# Side-chain swaps in a nanobody against a YlbF family regulator

The target was a YlbF family regulator from Anaerostipes sp. 992a.

Target sequence: MTHRLIDSIKQSDYYRDYQECLKALKKKKDVYERFNQFRRQYYALTKDGQENFSEIEKLQQEYHALLVDTDVVEFMDAEDKVCAVMKDMYDTIAEGLEFDMDFMEG

Starting nanobody, numbered sequentially along the chain: EVQLVESGGGLVQPGGSLRLSCVGSGRYFSLLVKGWYRQAPGQEPEFLARILSRYLIYYADSVKGRFTISRDLAKSTVYLQMDYLKPEDTAVYYCNAFNFRTREEAWGQGTQVTVSS

Predicted complex (target, then binder):
């Protein structure tokens, strides 16, 4: 089951676009390395569920030119589409298993 | 050309929650900066939130901690989750999209949110 789901995602247009965008981003080595520096710092600020709004805003301001770079934007958008597909599949599986969700209703 | 349609507004009691949706059409929706504004009668429009990417999300101070913007690019949709609503949140809420390459800007027609006891 898990193997078939992975194969389905890999055959999708979203995953193909993601891989193409990643390849294009990696050709710009300095941009790719600086983007990874940003992602590590962002992860450090968010990993414990803390609301570090001021520090995140400072980080975003520092990396603004990078974060609006065309190859970075296209990669992030492609990644978000794959993640959204994965989330939809996960939610569909959870709904199909008929978990008790009554605690979510007010 | 991009067209935006908001939904999810309505009447809610103070302390309640609503989730607004904004469905975009147009071939370049994913490239747009998406945001939410609101306007109460007789007042100037107020910026609420803006999302450029998962890493570039901005909030007005008035809604930090209560409102959350998110998006689903596969569904061409941007969301505004509004929690702990107050009577002063009563307004027409507008979805906005901006293409920083072409300078095109699009607005939805708005959805009414009313917070009343």
């Amino acid at each position: 089951m898990t193997h078939r789901l992975i194969d389905s995602i890999k055959q999708s247009d979203y995953y193909r676009d993601y891989q193409e965008c990643l390849k294009a981003l990696k050709k710009k080595k300095d941009v790719y390395e600086r983007f990874n520096q940003f992602r590590r710092q962002y992860y450090a600020l968010t990993k414990d569920g803390q609301e570090n709004f001021s520090e995140i805003e400072k980080l975003q301001q520092e990396y603004h030119a990078l974060l609006v770079d065309t190859d970075v934007v296209e990669f992030m958008d492609a990644e978000d589409k794959v993640c959204a597909v994965m989330k939809d599949m996960y939610d569909t599986i959870a709904e199909g298993l008929e978990f008790d969700m009554d605690f979510m209703e007010g | 050309e991009v067209q935006l349609v908001e939904s999810g507004g309505g009447l809610v009691q103070p302390g309640g929650s609503l989730r607004l949706s904004c469905v975009g059409s147009g071939r370049y929706f994913s490239l747009l900066v998406k945001g939410w504004y609101r306007q109460a009668p007789g007042q100037e429009p107020e910026f609420l939130a803006r999302i450029l990417s998962r890493y570039l999300i901005y909030y007005a101070d008035s809604v930090k901690g209560r409102f959350t913007i998110s998006r689903d690019l596969a569904k061409s949709t941007v969301y505004l989750q509004m929690d702990y609503l107050k009577p002063e949140d009563t307004a027409v809420y507008y979805c906005n999209a901006f293409n920083f390459r072409t300078r095109e800007e699009a607005w939805g027609q708005g959805t009414q949110v009313t917070v009343s006891s």

All structures and binding outcomes described here were predicted by computation, and none came from an experiment.

## 1. Y55→S

Swapping the binder's Y55, in CDR2, for serine was predicted to be deleterious. Neither version could be placed reliably on the target, so no contact explained the difference. The starting design remained the baseline.

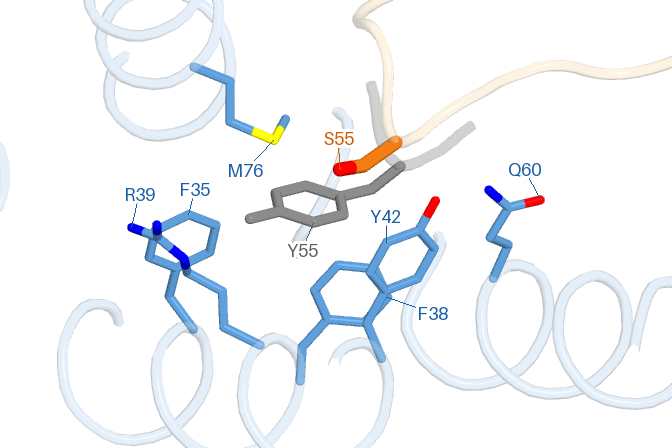
Y55→S near target F38, R39, Y42 and M76, with the old side chain gray, the new one orange and target residues blue. Here and below, any dashes link polar atoms that lie close in one sampled model; a bond that most other predictions lack is treated as absent in the text.

## 2. S30→Y

With tyrosine at CDR1 position 30, the nanobody was predicted to bind far more tightly. A well-defined pose emerged, in which Y30 hydrogen-bonded to target D17 and packed against D17 and K81. Tyrosine combines a broad ring with a hydroxyl, and probably anchored the loop where serine was too short. This variant became the baseline.

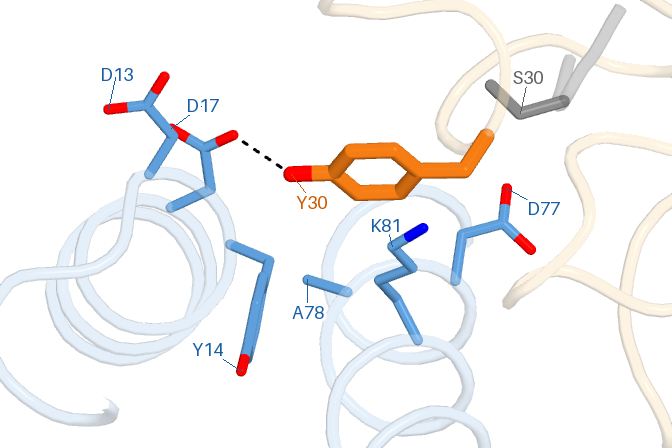
Y30 in place of serine beside target Y14, D17 and K81.

## 3. Y30→N

Asparagine at the same position came out far behind in the prediction. The binder no longer settled into a dependable pose. Asparagine can form hydrogen bonds but lacks the reach and surface that tyrosine offered target D17 and K81, suggesting that polarity alone was insufficient. Y30 was retained.

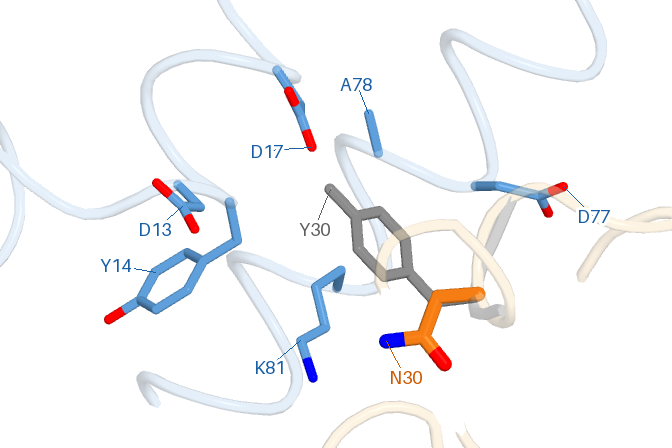
Y30→N overlaid on the baseline pose, near target D17 and K81.

## 4. F100→I

The CDR3 swap F100→I was predicted to be beneficial. Phenylalanine had rested on target V68 and T70, whereas isoleucine met T70 and V73, and binder Y55 gained a contact with target L67. A compact, branched side chain may have fitted these small helical residues better than a flat ring. I100 was carried forward.

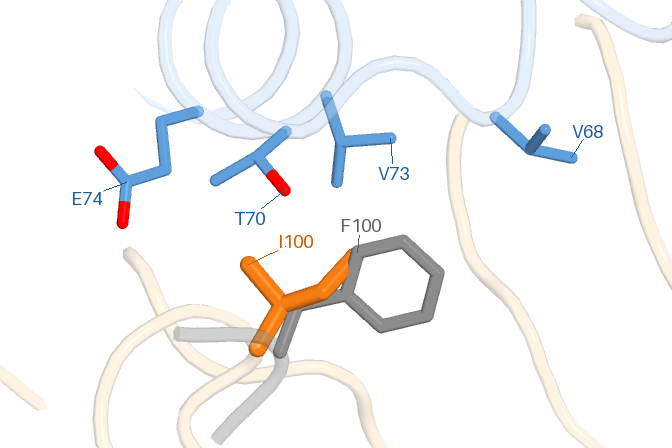
F100→I beside target V68, T70 and V73.

## 5. L32→P

Proline at CDR1 position 32 was predicted to bind worse. It packed against target D77, which leucine had only grazed, and binder F29 gained contacts with target Y14 and K81, including a backbone hydrogen bond to the latter. However, binder R27 lost its packing and salt bridge with target D13, while also leaving the like-charged R16. Proline's constrained backbone may have reshaped the loop unfavorably, and the swap was dropped.

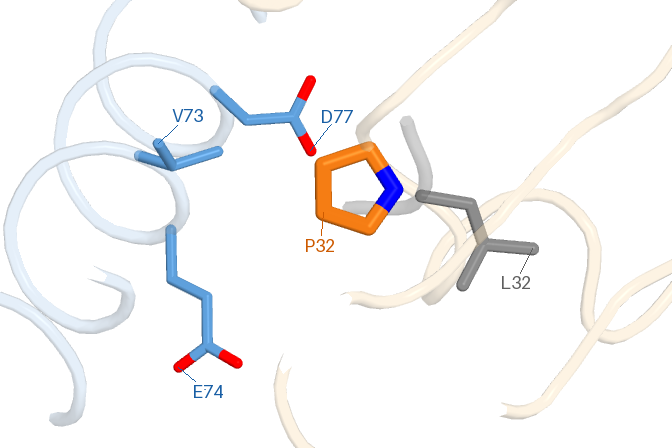
L32→P near target V73, E74 and D77.

## 6. R54→E

Reversing the charge at CDR2 position 54 was predicted to be neutral. Arginine had formed a salt bridge with target D80, and glutamate instead put a negative charge beside it. The expected penalty did not appear, so this pairing probably contributed little. The baseline kept R54.

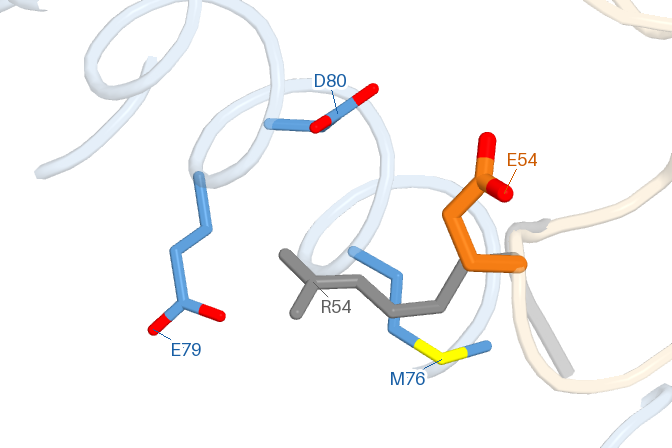
R54→E near target M76, E79 and D80.

## 7. Y30→N

Repeated on the baseline containing I100, Y30→N was again predicted to bind much more weakly. Tyrosine's packing against target Y14, D17 and K81 and its hydrogen bond to D17 gave way to glancing contacts with D77 and K81.

The pose shifted, and binder R27 left target D13. Binder Y55 and L56 reached target F35 and Q60, respectively, and binder K64 formed a salt bridge with target E57. These gains apparently could not replace the tyrosine anchor, which stayed.

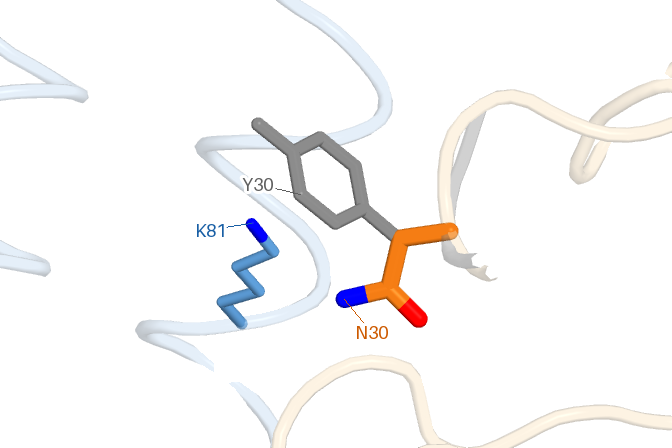
Y30→N near target K81, with the earlier binder overlaid on the variant's pose.

## 8. L56→A

Shortening L56 in CDR2 to alanine left predicted binding essentially unchanged. Leucine had lain against target H64 and L67, while alanine just brushed L67, and binder Y30 lost touch with target Y14. New packing of binder L52 on target V73 and binder Y58 on target H64 may have compensated. The swap was not adopted.

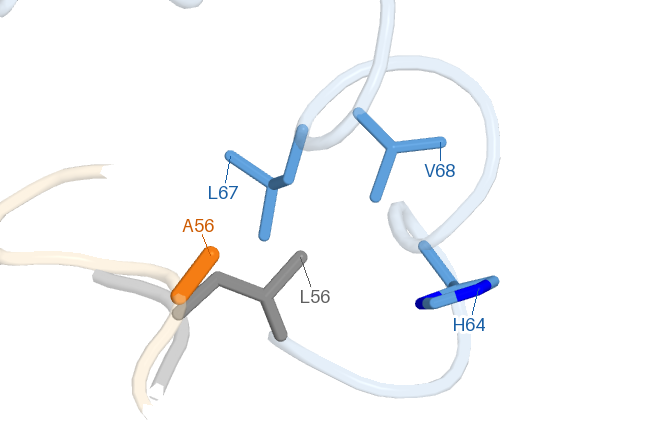
L56→A beside target H64, L67 and V68.

## 9. L32→S

Serine at CDR1 position 32 came out level with the baseline in the prediction. Like leucine, it made only marginal contact with target D77. The salt bridge between binder R27 and target D13 disappeared without evident cost, so its loss alone was unlikely to explain the proline result in step 5. The baseline stood.

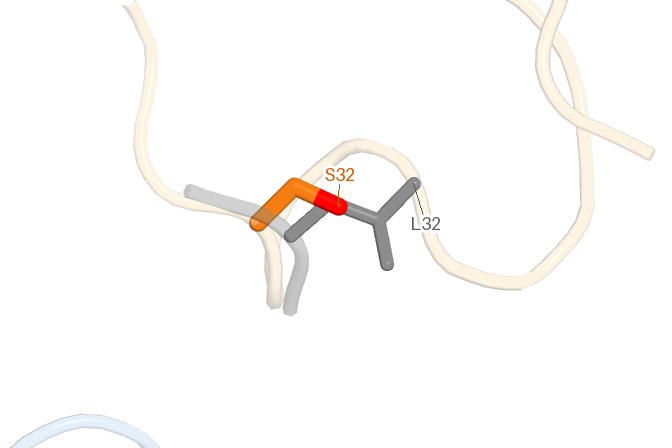
L32→S, with no target residue close enough to be drawn.

## 10. R101→P

The CDR3 swap R101→P was predicted to be strongly deleterious. Arginine had packed against target T70 and E74 and formed salt bridges with D71 and E74. With proline, no reliable pose was found. Removing a long cation from this acidic patch was a plausible cause, although proline could also have distorted the loop. R101 stayed.

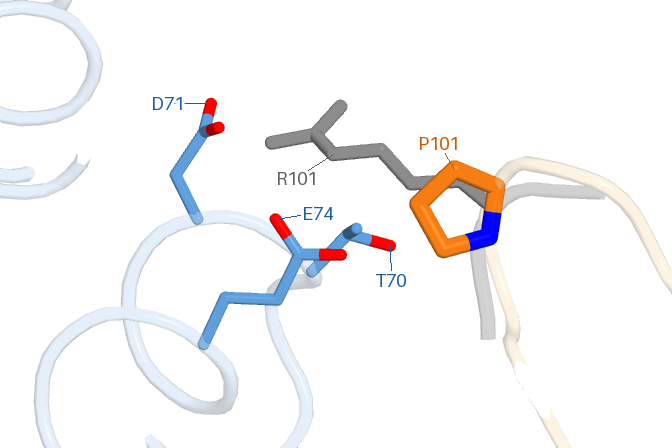
R101→P overlaid on the baseline pose, near target T70, D71 and E74.

## 11. L32→F and N99→D

Together, L32→F in CDR1 and N99→D in CDR3 were predicted to bind far worse. The pose became uncertain, even though L32 had scarcely reached target D77 and N99 had made no consistent contact. An added negative charge near an acidic surface, or a change in loop shape, might have been responsible, but the swaps were not separated. Neither was kept at this step.

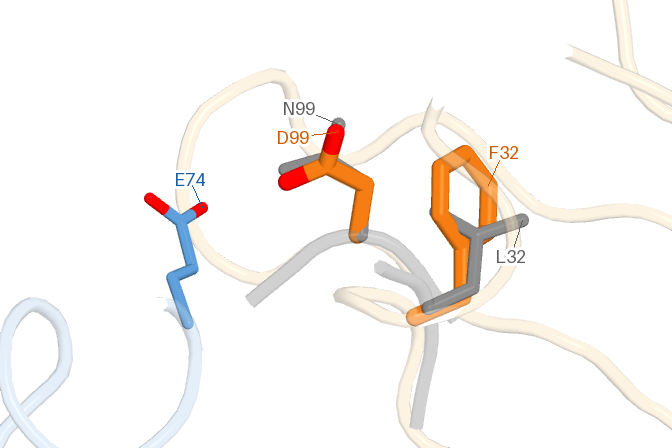
L32→F and N99→D overlaid on the baseline pose, with target E74.

## 12. L52→V and F98→Y

The variant combining L52→V in CDR2 with F98→Y in CDR3 came out ahead in the prediction. Leucine had touched target V68, and the shorter valine met V73 instead. Position 98 had no persistent target contact with either ring. Packing was lost between binder Y30 and target Y14, and between binder R101 and target E74. The contacts did not clearly explain the gain, and neither swap could be credited alone. Both entered the baseline.

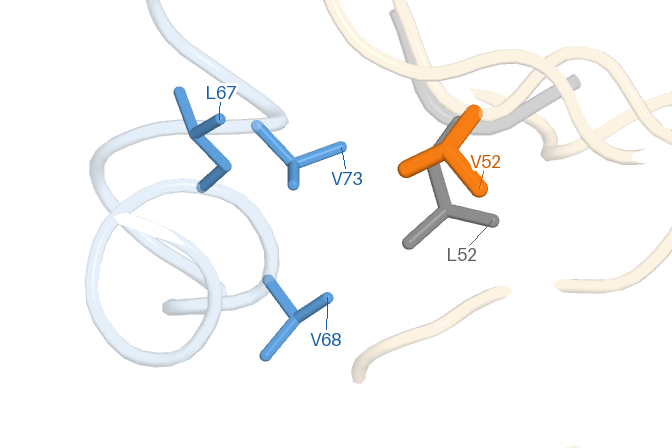
L52→V beside target L67, V68 and V73.

## 13. L31→M and L32→F

With the adjacent CDR1 swaps L31→M and L32→F, the binder was predicted to bind more tightly. Leucine at position 31 had packed against target D77 and A78, whereas methionine spanned D17 and E74, perhaps helped by its flexibility. F32 had no lasting target contact, and binder R101 regained its packing on target E74.

Both swaps were carried forward, their separate contributions unknown. That F32 was tolerated here cast suspicion on N99→D in step 11, although the backgrounds differed.

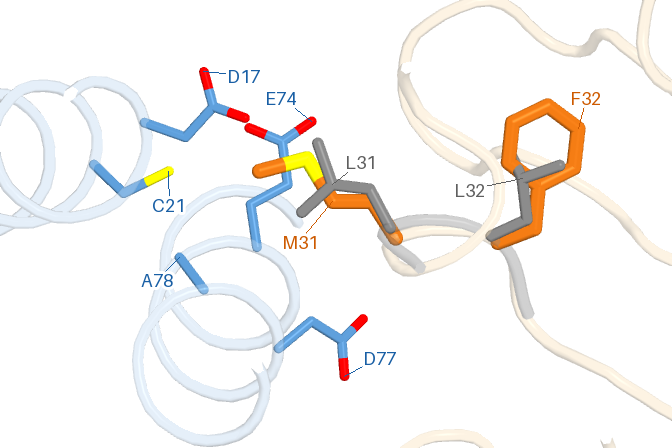
L31→M and L32→F near target D17, E74, D77 and A78.

## 14. Y30→K and Y55→R

Introducing Y30→K in CDR1 and Y55→R in CDR2 was predicted to weaken binding greatly. Y30 had hydrogen-bonded to target D17 and packed against D17, D77 and K81. Y55 had nestled among target F38, R39, Y42 and M76, with a backbone hydrogen bond to Q60.

The variant had no well-defined pose. Flexible cations were probably poor substitutes for these rings, particularly beside target K81 and R39, though the loss could not be divided between the swaps. Both tyrosines were retained.

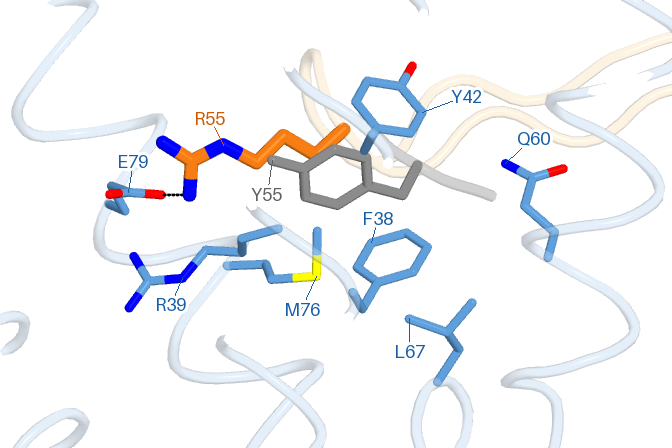
Y55→R among target F38, R39, Y42, Q60 and M76.

## 15. V33→I

V33→I, in CDR1, was predicted to be neutral. Neither side chain engaged the target consistently. Binder M31 lost its contact with target E74, and binder I100 its contact with target V73, apparently at little cost. The baseline was unchanged.

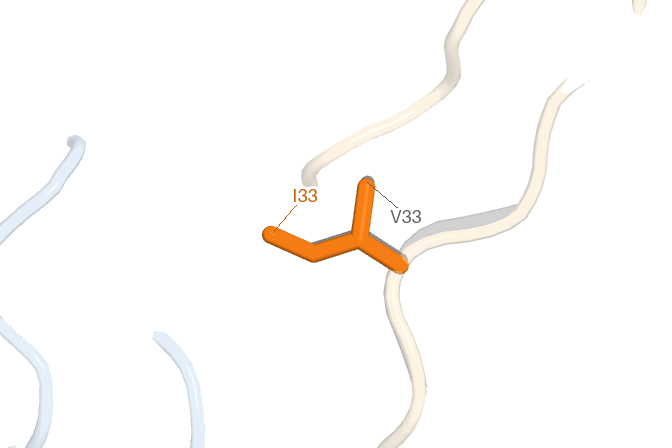
V33→I, with no target residue near enough to appear.

## 16. R54→Y and I100→Y

Tyrosines at CDR2 position 54 and CDR3 position 100 came out far behind in the prediction. Y54 traded the salt bridge with target D80 for packing on Y42, while Y100 kept target V73 but lost T70. Binder Y58 replaced L56 in packing against target H64. Steps 4 and 6 suggested that the ring at position 100 was the likelier problem, but bulk at position 54 could not be excluded. The pair was discarded.

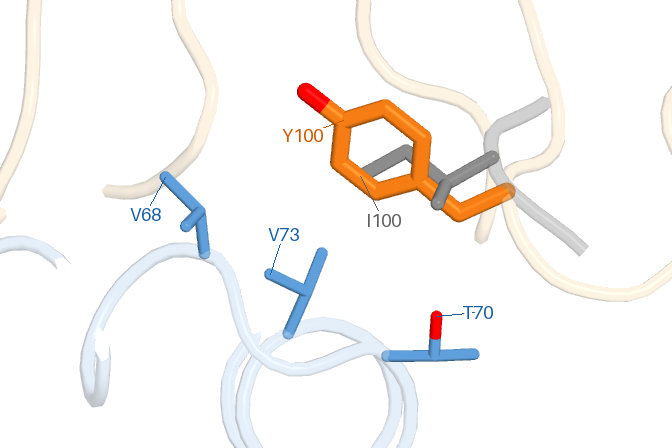
I100→Y beside target V68, T70 and V73.

## Final design and the target's preferences

The best design came from step 13 and carried S30→Y, L31→M, L32→F, L52→V, F98→Y and F100→I. It was predicted to bind far better than the starting nanobody, with a confidently modelled interface.

Final sequence: EVQLVESGGGLVQPGGSLRLSCVGSGRYFYMFVKGWYRQAPGQEPEFLARIVSRYLIYYADSVKGRFTISRDLAKSTVYLQMDYLKPEDTAVYYCNAYNIRTREEAWGQGTQVTVSS

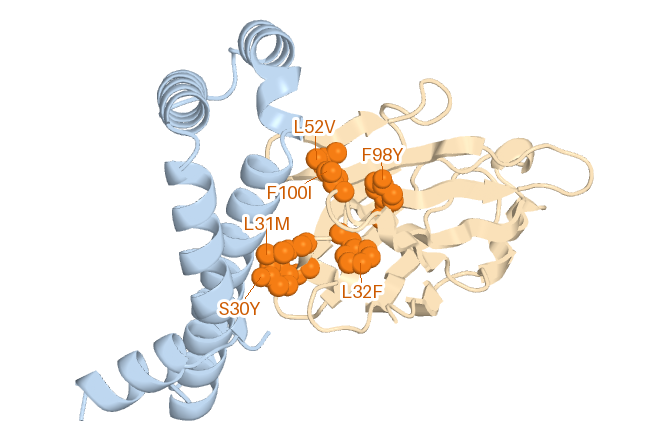
The final complex, with the target pale blue, the binder pale orange and side chains that differ from the start shown as orange spheres.

The predictions favored a binder that combined aromatic anchors with positive charge on this helical, largely acidic face. The clearest preference was for tyrosine at binder position 30, packing against target D17, D77 and K81 and hydrogen-bonding to D17. Arginine at position 101 suited target D71 and E74, and a compact, branched isoleucine at position 100 suited T70 and V73. Tyrosine at position 55 fitted the patch formed by target F38, R39, Y42 and M76, although the evidence for its individual role was weaker.

Binder M31 and V52 added packing but were favored only as members of pairs. The framework also contributed untested contacts: binder R71 formed salt bridges with target D77 and D80, while binder L73 and A74 lay along target D80, K81, A84 and D88. Positions 32, 33, 54 and 56 each tolerated at least one swap.

The predictions argued against small polar residues at positions 30 and 55, proline at 32 or 101, and an aromatic ring at 100. On the less direct evidence of paired swaps, they also disfavored aspartate at 99 and cations in place of the tyrosines at 30 and 55.